The target was the chondroitin sulfate proteoglycan 4-like protein of Paramuricea clavata, possibly a single domain of it: MATQFYLTLPSNSSLAYFPNNTVANFRVKLAETIVLPGQWEVALTEPHYPHTWSTLKRGVQQTFLYKIGSNPYQTVVLKETQYSSIDQLTKALNAGMSKEIQTKVKFSYNHSSRKILVDVKHGPTVWFTGELATVLGFDQDSLIEKKTSSLYAADINGGFSPMYVYTDIVDAQFVGDVKVPLLRIVNVEGEYGNIVHASFRNLQYVPVKVNSFETIEVNIKNDQNENVSFEFGKSIATLHFRQKRSQYFI

The starting design was a 63-residue minibinder: PTEAEVVERFAEMLKGKNVDEQVAIYKAELERVKASGRSEFSKSRIMNQMYRVFDRSLRELAQ

Predicted complex (target, then binder):
């Protein structure tokens, strides 16, 4: 009887059974039931993932507001979510405002400081209410009525946070103020379009909560508990299972 | 109330409102969450979800 084994879980391996599988959220139908007699633990060993998420999260990082004087606020909605440079993004910000406002408000990028400058003439108000602000180096809820430089450097990669990898077969772990079936936190590496192969110097083993399973679910989420928005590619979760040694205490 | 219930109530408050009304509601509700006795993680999750509701609502008003 084996006391350890590997399980390899490509995100696209069970699309016939689970057609809604994605790179970030997938279920694998195993070729046979895995039976784990006694107490077992599992670690994520060598995840593979595509670095294929956009600069802006579609549907959530695409807006800012502006107005002149007491007129109603107007909403700018950015059409594109992937930008190859901050310069390209600032051109889109400027172009999203009316031509009248463009004579009074200008976004530009300082390559030395890596900060966004919003040059505002007398009259207009510009307001970043949410996550677009963080890409541009502003705090959320930044209201701008005069020439203002961003507080932080702009980040074309969208202020990305680490990935949280979950699986349904492990015991819940404390993560901040909740308990969730966390397998591992994986630091983001590489640049857009790269296939990343991560490995860990020290494996983190988590108790397996089931004695048998024929399917296994994997979820890859950001720090806001959302599926990472991979645009293409596949992920591969490689798991190592080992049997716990019994300890007897009085 | 749960974090989801807070966000759902916020979404309901925005329905039928124009942009300036939604701005006023967003500012007030954001300050309420910041002043709450919740953990910093809970506040952060709620505020990020509120932004996304607000962003979606603004896009709907814009077309």
């Amino acid at each position: 009887m084996a006391t350890q084994f590997y399980l390899t879980l490509p995100s696209n391996s069970s699309l016939a059974y689970f057609p809604n599988n994605t790179v970030a959220n997938f279920r694998v139908k195993l070729a046979e039931t895995i039976v784990l007699p006694g107490q077992w633990e599992v670690a994520l060993t060598e995840p593979h993932y595509p670095h294929t998420w956009s600069t802006l999260k579609r549907g959530v990082q695409q807006t800012f507001l502006y107005k002149i004087g007491s007129n109603p606020y107007q909403t700018v909605v950015l059409k594109e979510t992937q930008y190859s440079s901050i310069d390209q993004l600032t051109k889109a910000l400027n172009a999203g405002m009316s031509k009248e406002i463009q004579t009074k408000v200008k976004f530009s990028y300082n390559h030395s400081s890596r900060k966004i400058l919003v040059d505002v003439k007398h009259g207009p108000t510009v307001w970043f209410t949410g996550e677009l602000a963080t890409v541009l180096g502003f705090d959320q809820d930044s209201l701008i009525e005069k020439k203002t430089s961003s507080l932080y450097a702009a980040d074309i990669n969208g202020g990305f946070s680490p990935m949280y990898v979950y699986t349904d077969i492990v015991d819940a772990q404390f993560v901040g103020d909740v308990k969730v079936p966390l397998l591992r936190i994986v630091n983001v590496e590489g640049e857009y379009g790269n296939i990343v192969h991560a490995s860990f110097r020290n494996l983190q083993y988590v108790p397996v909560k089931v004695n048998s399973f024929e399917t296994i679910e994997v979820n890859i989420k950001n720090d806001q508990n959302e599926n990472v928005s991979f645009e293409f590619g596949k992920s591969i979760a490689t798991l190592h299972f080992r049997q716990k040694r019994s300890q007897y205490f009085i | 109330p749960t974090e989801a219930e807070v966000v759902e109530r916020f979404a309901e408050m925005l329905k039928g409102k124009n942009v300036d009304e939604q701005v006023a509601i967003y500012k007030a509700e954001l300050e309420r969450v910041k002043a709450s006795g919740r953990s910093e993680f809970s506040k952060s999750r709620i505020m990020n979800q509120m932004y996304r509701v607000f962003d979606r609502s603004l896009r709907e008003l814009a077309q």

The site combined hydrophobic strand residues of the target, including L65 and W127, with loops bearing Y73 and many polar side chains. The binder met it with helices 2 and 3. All structures and binding outcomes described here were computed from predicted complexes, and none was measured. Each mutant was built on, and compared with, the best design so far, called the incumbent.

## Mutant 1

Y26→L with Q49→R gave a better predicted binder. In helix 2, tyrosine 26 had rested against target W127 and T129, whereas the smaller leucine kept only T129. Position 49, in helix 3, made no steady contact before or after. An aromatic ring at 26 was apparently dispensable, but the contacts did not explain the gain. Both changes were kept.

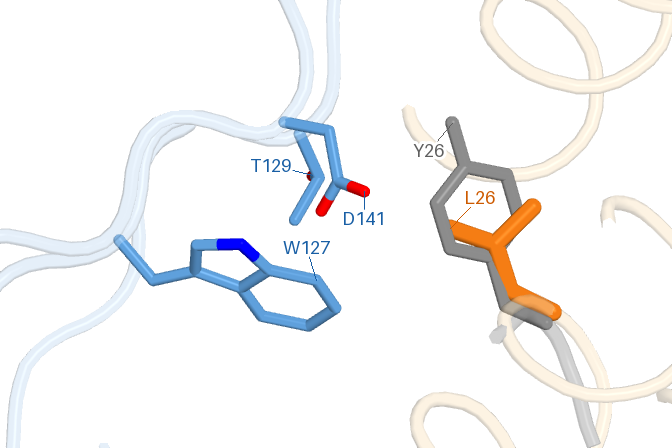
Y26→L beside target W127, T129 and D141, with the old side chain gray, the new one orange and target residues blue. The close-ups each come from a single predicted structure, whose polar contacts are dashed; the text counts only contacts that most of the models share.

## Mutant 2

After N18→T and K27→P, the binder showed a computed gain in affinity over the incumbent. Loop position 18 still had no steady partner, and proline 27 gave up the lysine's contact with target W127. Elsewhere, binder F54 moved from target T129 to W127, while binder V19 and A62 reached target L65 and T75, respectively. Proline may have adjusted helix 2 and reseated the binder, although neither change was tested alone. Both were carried forward.

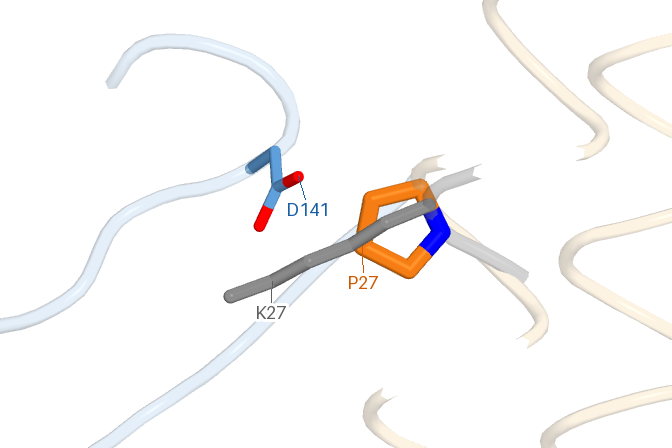
K27→P near target D141, with the old binder superposed on the new pose.

## Mutant 3

When A4→D and S44→R were introduced, binding was predicted to improve. Position 4, in helix 1, remained outside the interface. Serine 44 in helix 3 had lacked a steady partner, but the longer arginine reached target Q224. Binder Y51 also gained a hydrogen bond to target D141. These polar contacts plausibly helped, and the double mutant became the incumbent.

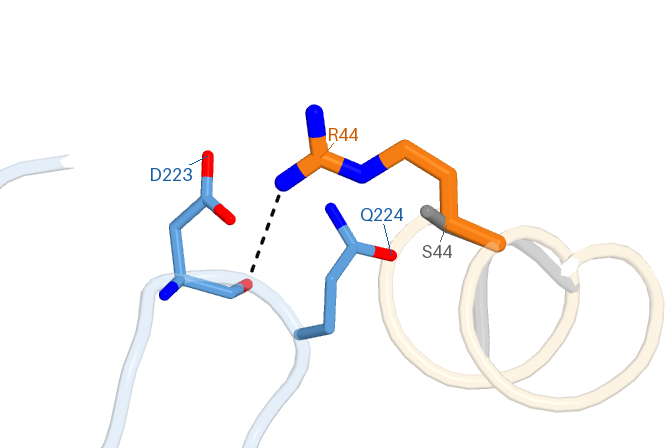
S44→R near target D223 and Q224, with the old binder superposed on the new pose.

## Mutant 4

V23→M with R44→A made a far worse binder in the prediction. Valine 23 in helix 2 had nestled against target Y73 and W127. Methionine kept both and added L65, but binder D20 lost target P72. Alanine 44 could not reach target Q224. Extra bulk at 23, lost reach at 44, or both could have been responsible, and the incumbent stood.

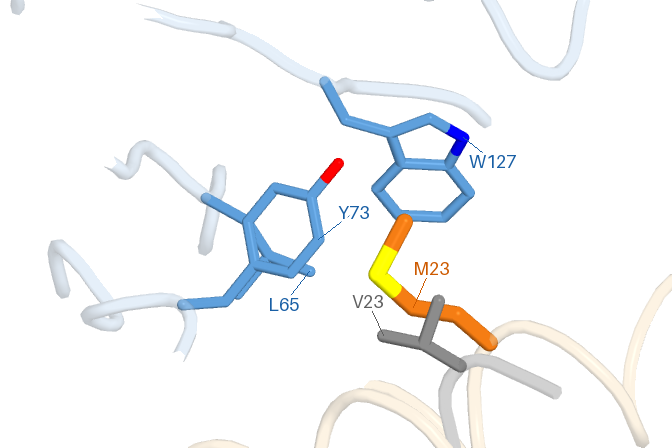
V23→M among target L65, Y73 and W127.

## Mutant 5

After P27→K and Y51→F, modelled affinity fell below the incumbent's. Lysine 27 recovered its contact with target W127. In helix 3, phenylalanine 51 still lay against target G130 and Q140 and added T129, but without a hydroxyl it lost the hydrogen bond to D141. That loss was a plausible cause, though inseparable from the removal of the proline. Neither change was kept.

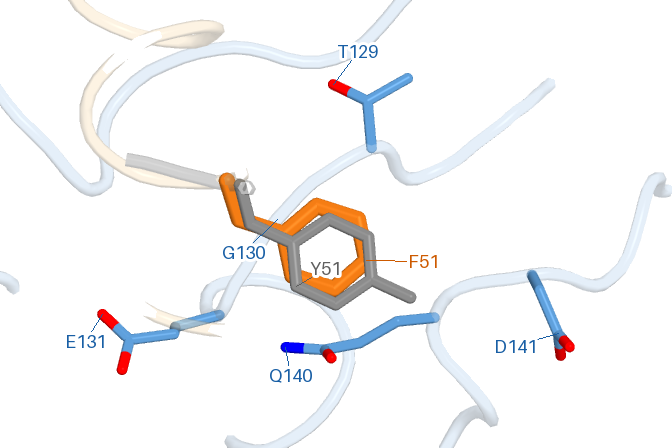
Y51→F beside target T129, G130, E131, Q140 and D141.

## Mutant 6

With L30→H and F54→R in the binder, binding was expected to weaken sharply. Leucine 30 in helix 2 had only grazed target D141, whereas phenylalanine 54 in helix 3 had covered target L65 and T129. The mutant could not be placed reliably and was dropped. A charged group would probably be costly against this largely nonpolar patch.

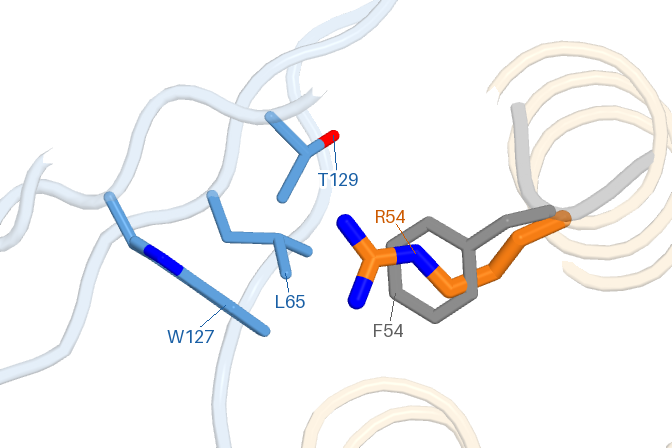
F54→R near target L65, W127 and T129, with the mutant superposed on the earlier pose.

## Mutant 7

L26→A with P27→D produced a much poorer predicted binder. Alanine 26 fell short of target T129, which leucine had touched. Aspartate 27, replacing a proline that just brushed target W127, put a negative charge near target D141. Binder K34 formed a salt bridge with that same target aspartate, but binder Y51 lost its hydrogen bond to it. Lost packing and charge repulsion may both have mattered, and the pair was discarded.

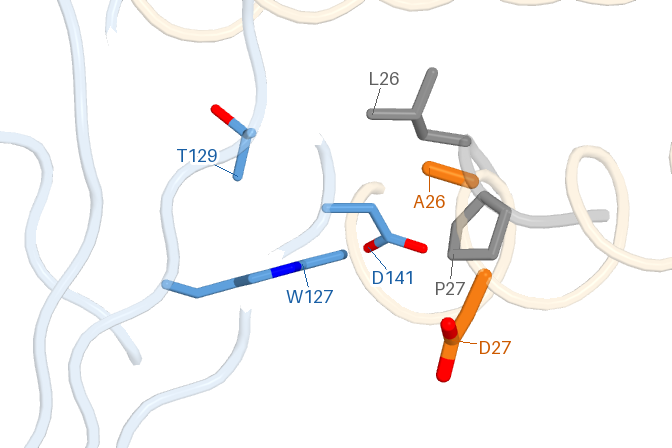
L26→A and P27→D beside target W127, T129 and D141.

## Mutant 8

After Y51→R and R59→E, the binder showed a large loss in computed affinity. Tyrosine 51 had fitted against target G130, Q140 and D141, and arginine 59, farther along helix 3, against target G59 and V77. Arginine 51 might in principle have paired with target D141, but no trustworthy complex emerged to show new contacts. The cost could not be divided between losing the ring and reversing the charge at 59, and the incumbent remained.

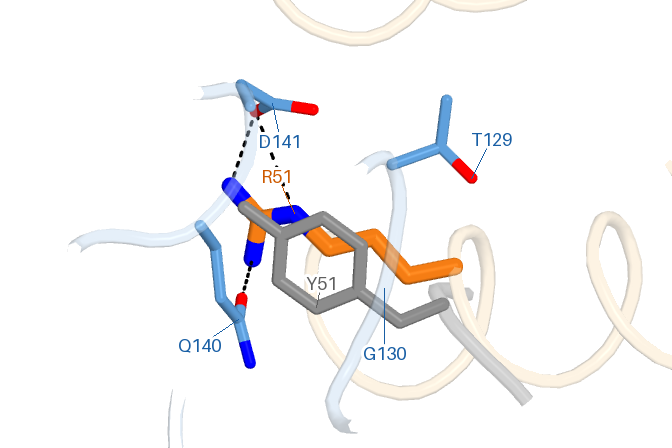
Y51→R near target T129, G130, Q140 and D141.

## Mutant 9

When R45→L and R52→W were introduced into helix 3, predicted binding stayed about the same. Leucine 45 gave up target Q224 and N225. Arginine 52 had formed salt bridges with target E131 and E226, although close to the like charge of K57. In a shifted pose, tryptophan spread over the target loop from R58 to Q61 and hydrogen-bonded to E131. Broader packing and less repulsion may have offset the lost bridges. The incumbent was retained.

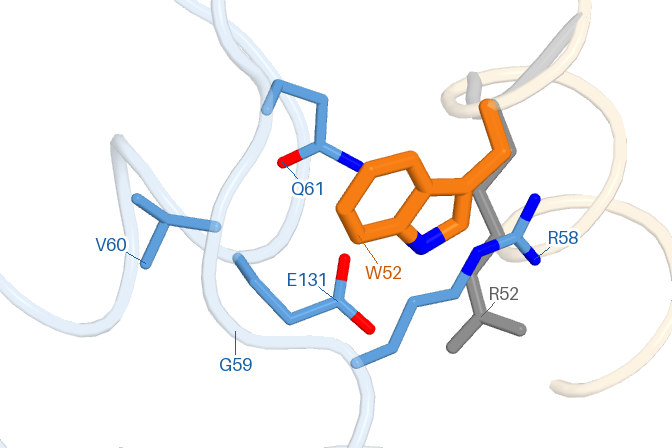
R52→W against target R58, G59, V60, Q61 and E131, with the old binder superposed on the new pose.

## Mutant 10

V23→L with N48→L yielded a far weaker binder as modelled. Like methionine, leucine 23 added target L65 to valine's contacts while binder D20 lost target P72, hinting that larger residues displaced this end of helix 2. In helix 3, asparagine 48 had hydrogen-bonded to target Q140 and Q224. Leucine still touched Q224, but its side chain could form neither bond. Both changes were set aside.

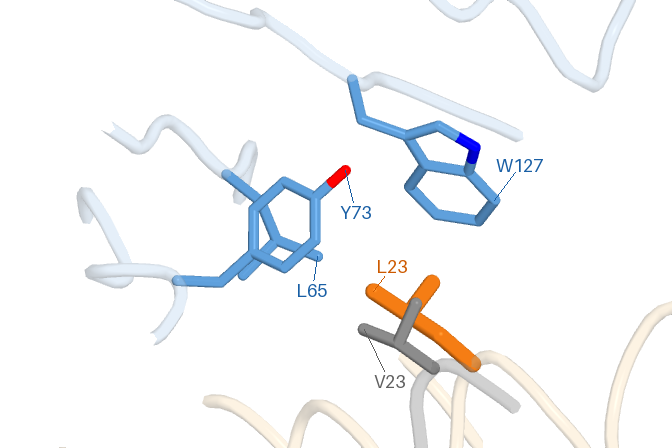
V23→L among target L65, Y73 and W127.

## Mutant 11

After D20→M and F54→W, expected affinity dropped far below the incumbent's. Aspartate 20 in helix 2 had touched target P72 and hydrogen-bonded to the backbone of Y73. Methionine removed its charge, while tryptophan enlarged the ring that had faced target L65 and T129. Crowding was possible, but the mutant's placement was too uncertain to tell. It was not kept.

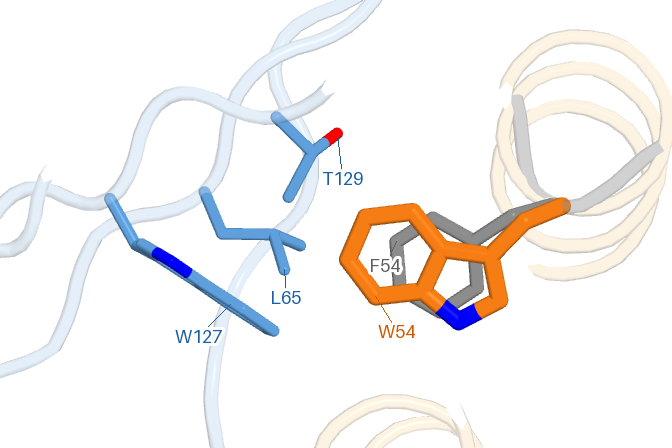
F54→W near target L65, W127 and T129, with the mutant superposed on the earlier pose.

## Mutant 12

Once D20→Q and R44→H were introduced, binding was predicted to weaken. Glutamine 20 preserved the contact with target P72 and the bond to the Y73 backbone. Histidine 44, shorter than arginine, scarcely reached target Q224, and binder Y51 lost its hydrogen bond to target D141. As with alanine, this suggested that reach mattered at 44, though the lost charge at 20 may have contributed. The incumbent stayed.

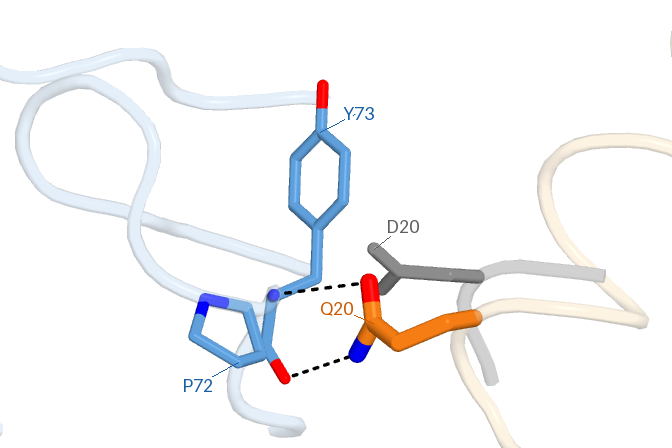
D20→Q beside target P72 and Y73.

## Mutant 13

R52→P with L58→I gave a much worse computed binder. Proline 52 retained only target V60, losing both salt bridges without the broad surface that tryptophan had offered. It may also have distorted helix 3, since binder N48 lost both hydrogen bonds. Isoleucine 58 touched target T75 instead of T63 and L65. Neither change was adopted.

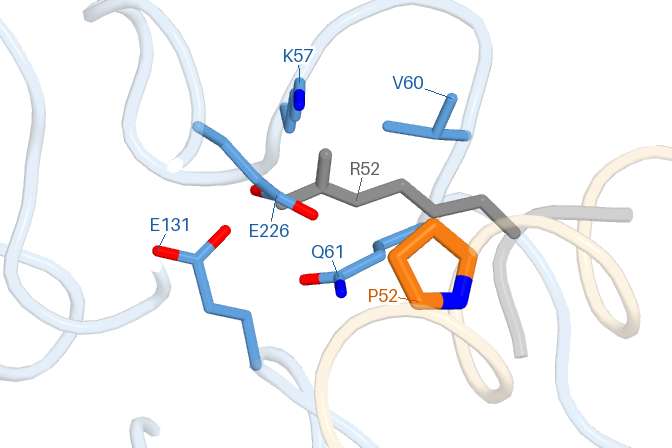
R52→P near target K57, V60, Q61, E131 and E226.

## Mutant 14

After S39→H and F54→T, the binder showed a steep loss in predicted affinity. Serine 39, in a loop, had been only marginally in contact with target D177. Threonine 54, small and a poor helix former, probably could not replace a phenyl ring against target L65 and T129, although there was no dependable structure to confirm this. The incumbent was unchanged.

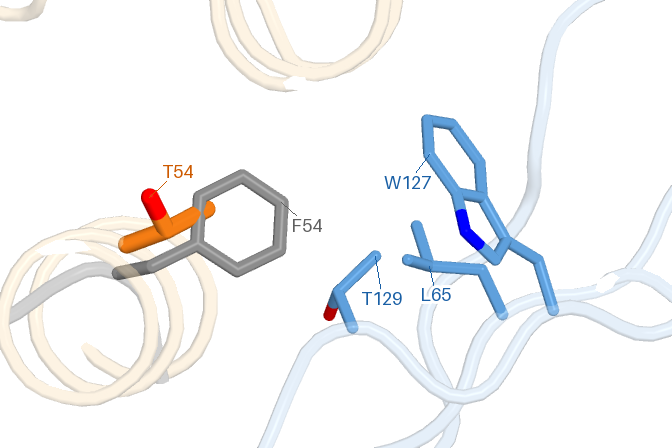
F54→T near target L65, W127 and T129.

## Mutant 15

When R49→P and R56→Y were introduced, modelled binding weakened greatly. Arginine 49 had only skimmed target E226, as had arginine 56 with target G59 and V60, and neither replacement found a steady partner. However, binder N48 lost its hydrogen bonds to target Q140 and Q224, suggesting that the adjacent proline had disturbed helix 3. The mutant was rejected.

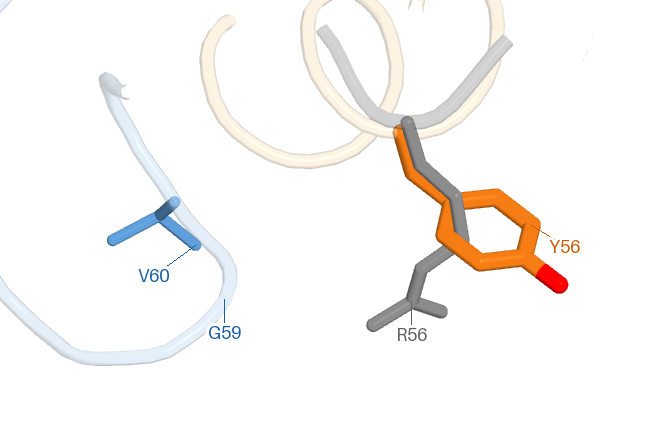
R56→Y near target G59 and V60.

## The final design

Mutant 3 was the best overall and was predicted to bind far better than the start. It carried A4→D, N18→T, Y26→L, K27→P, S44→R and Q49→R.

Its sequence was: PTEDEVVERFAEMLKGKTVDEQVAILPAELERVKASGRSEFSKRRIMNRMYRVFDRSLRELAQ

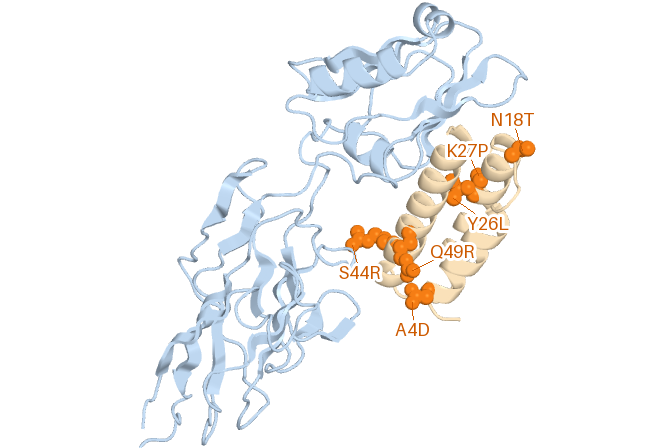
The final complex, with the target pale blue, the binder pale orange and side chains that differ from the start as orange spheres.

The predictions favored a binder with closely sized hydrophobic residues: valine 23 against target Y73 and W127, leucine 26 against target T129, phenylalanine 54 against target L65 and T129, and leucine 58 against target T63 and L65. Around these they favored hydrogen-bonding side chains: aspartate 20 for the target Y73 backbone, asparagine 48 for target Q140 and Q224, and tyrosine 51 for target D141. Binder D55, never varied, bonded to the target backbone from Q61 to T63. A long arginine suited position 44, while 52 accommodated either a salt-bridging arginine or, alongside R45→L, a broad tryptophan.

The predictions disfavored mutants that replaced binder F54 or Y51, enlarged 23, shortened 44, made 48 nonpolar, placed an acid near target D141, or put proline into helix 3. Because every change was tested with a partner, these preferences remained inferences about the individual positions.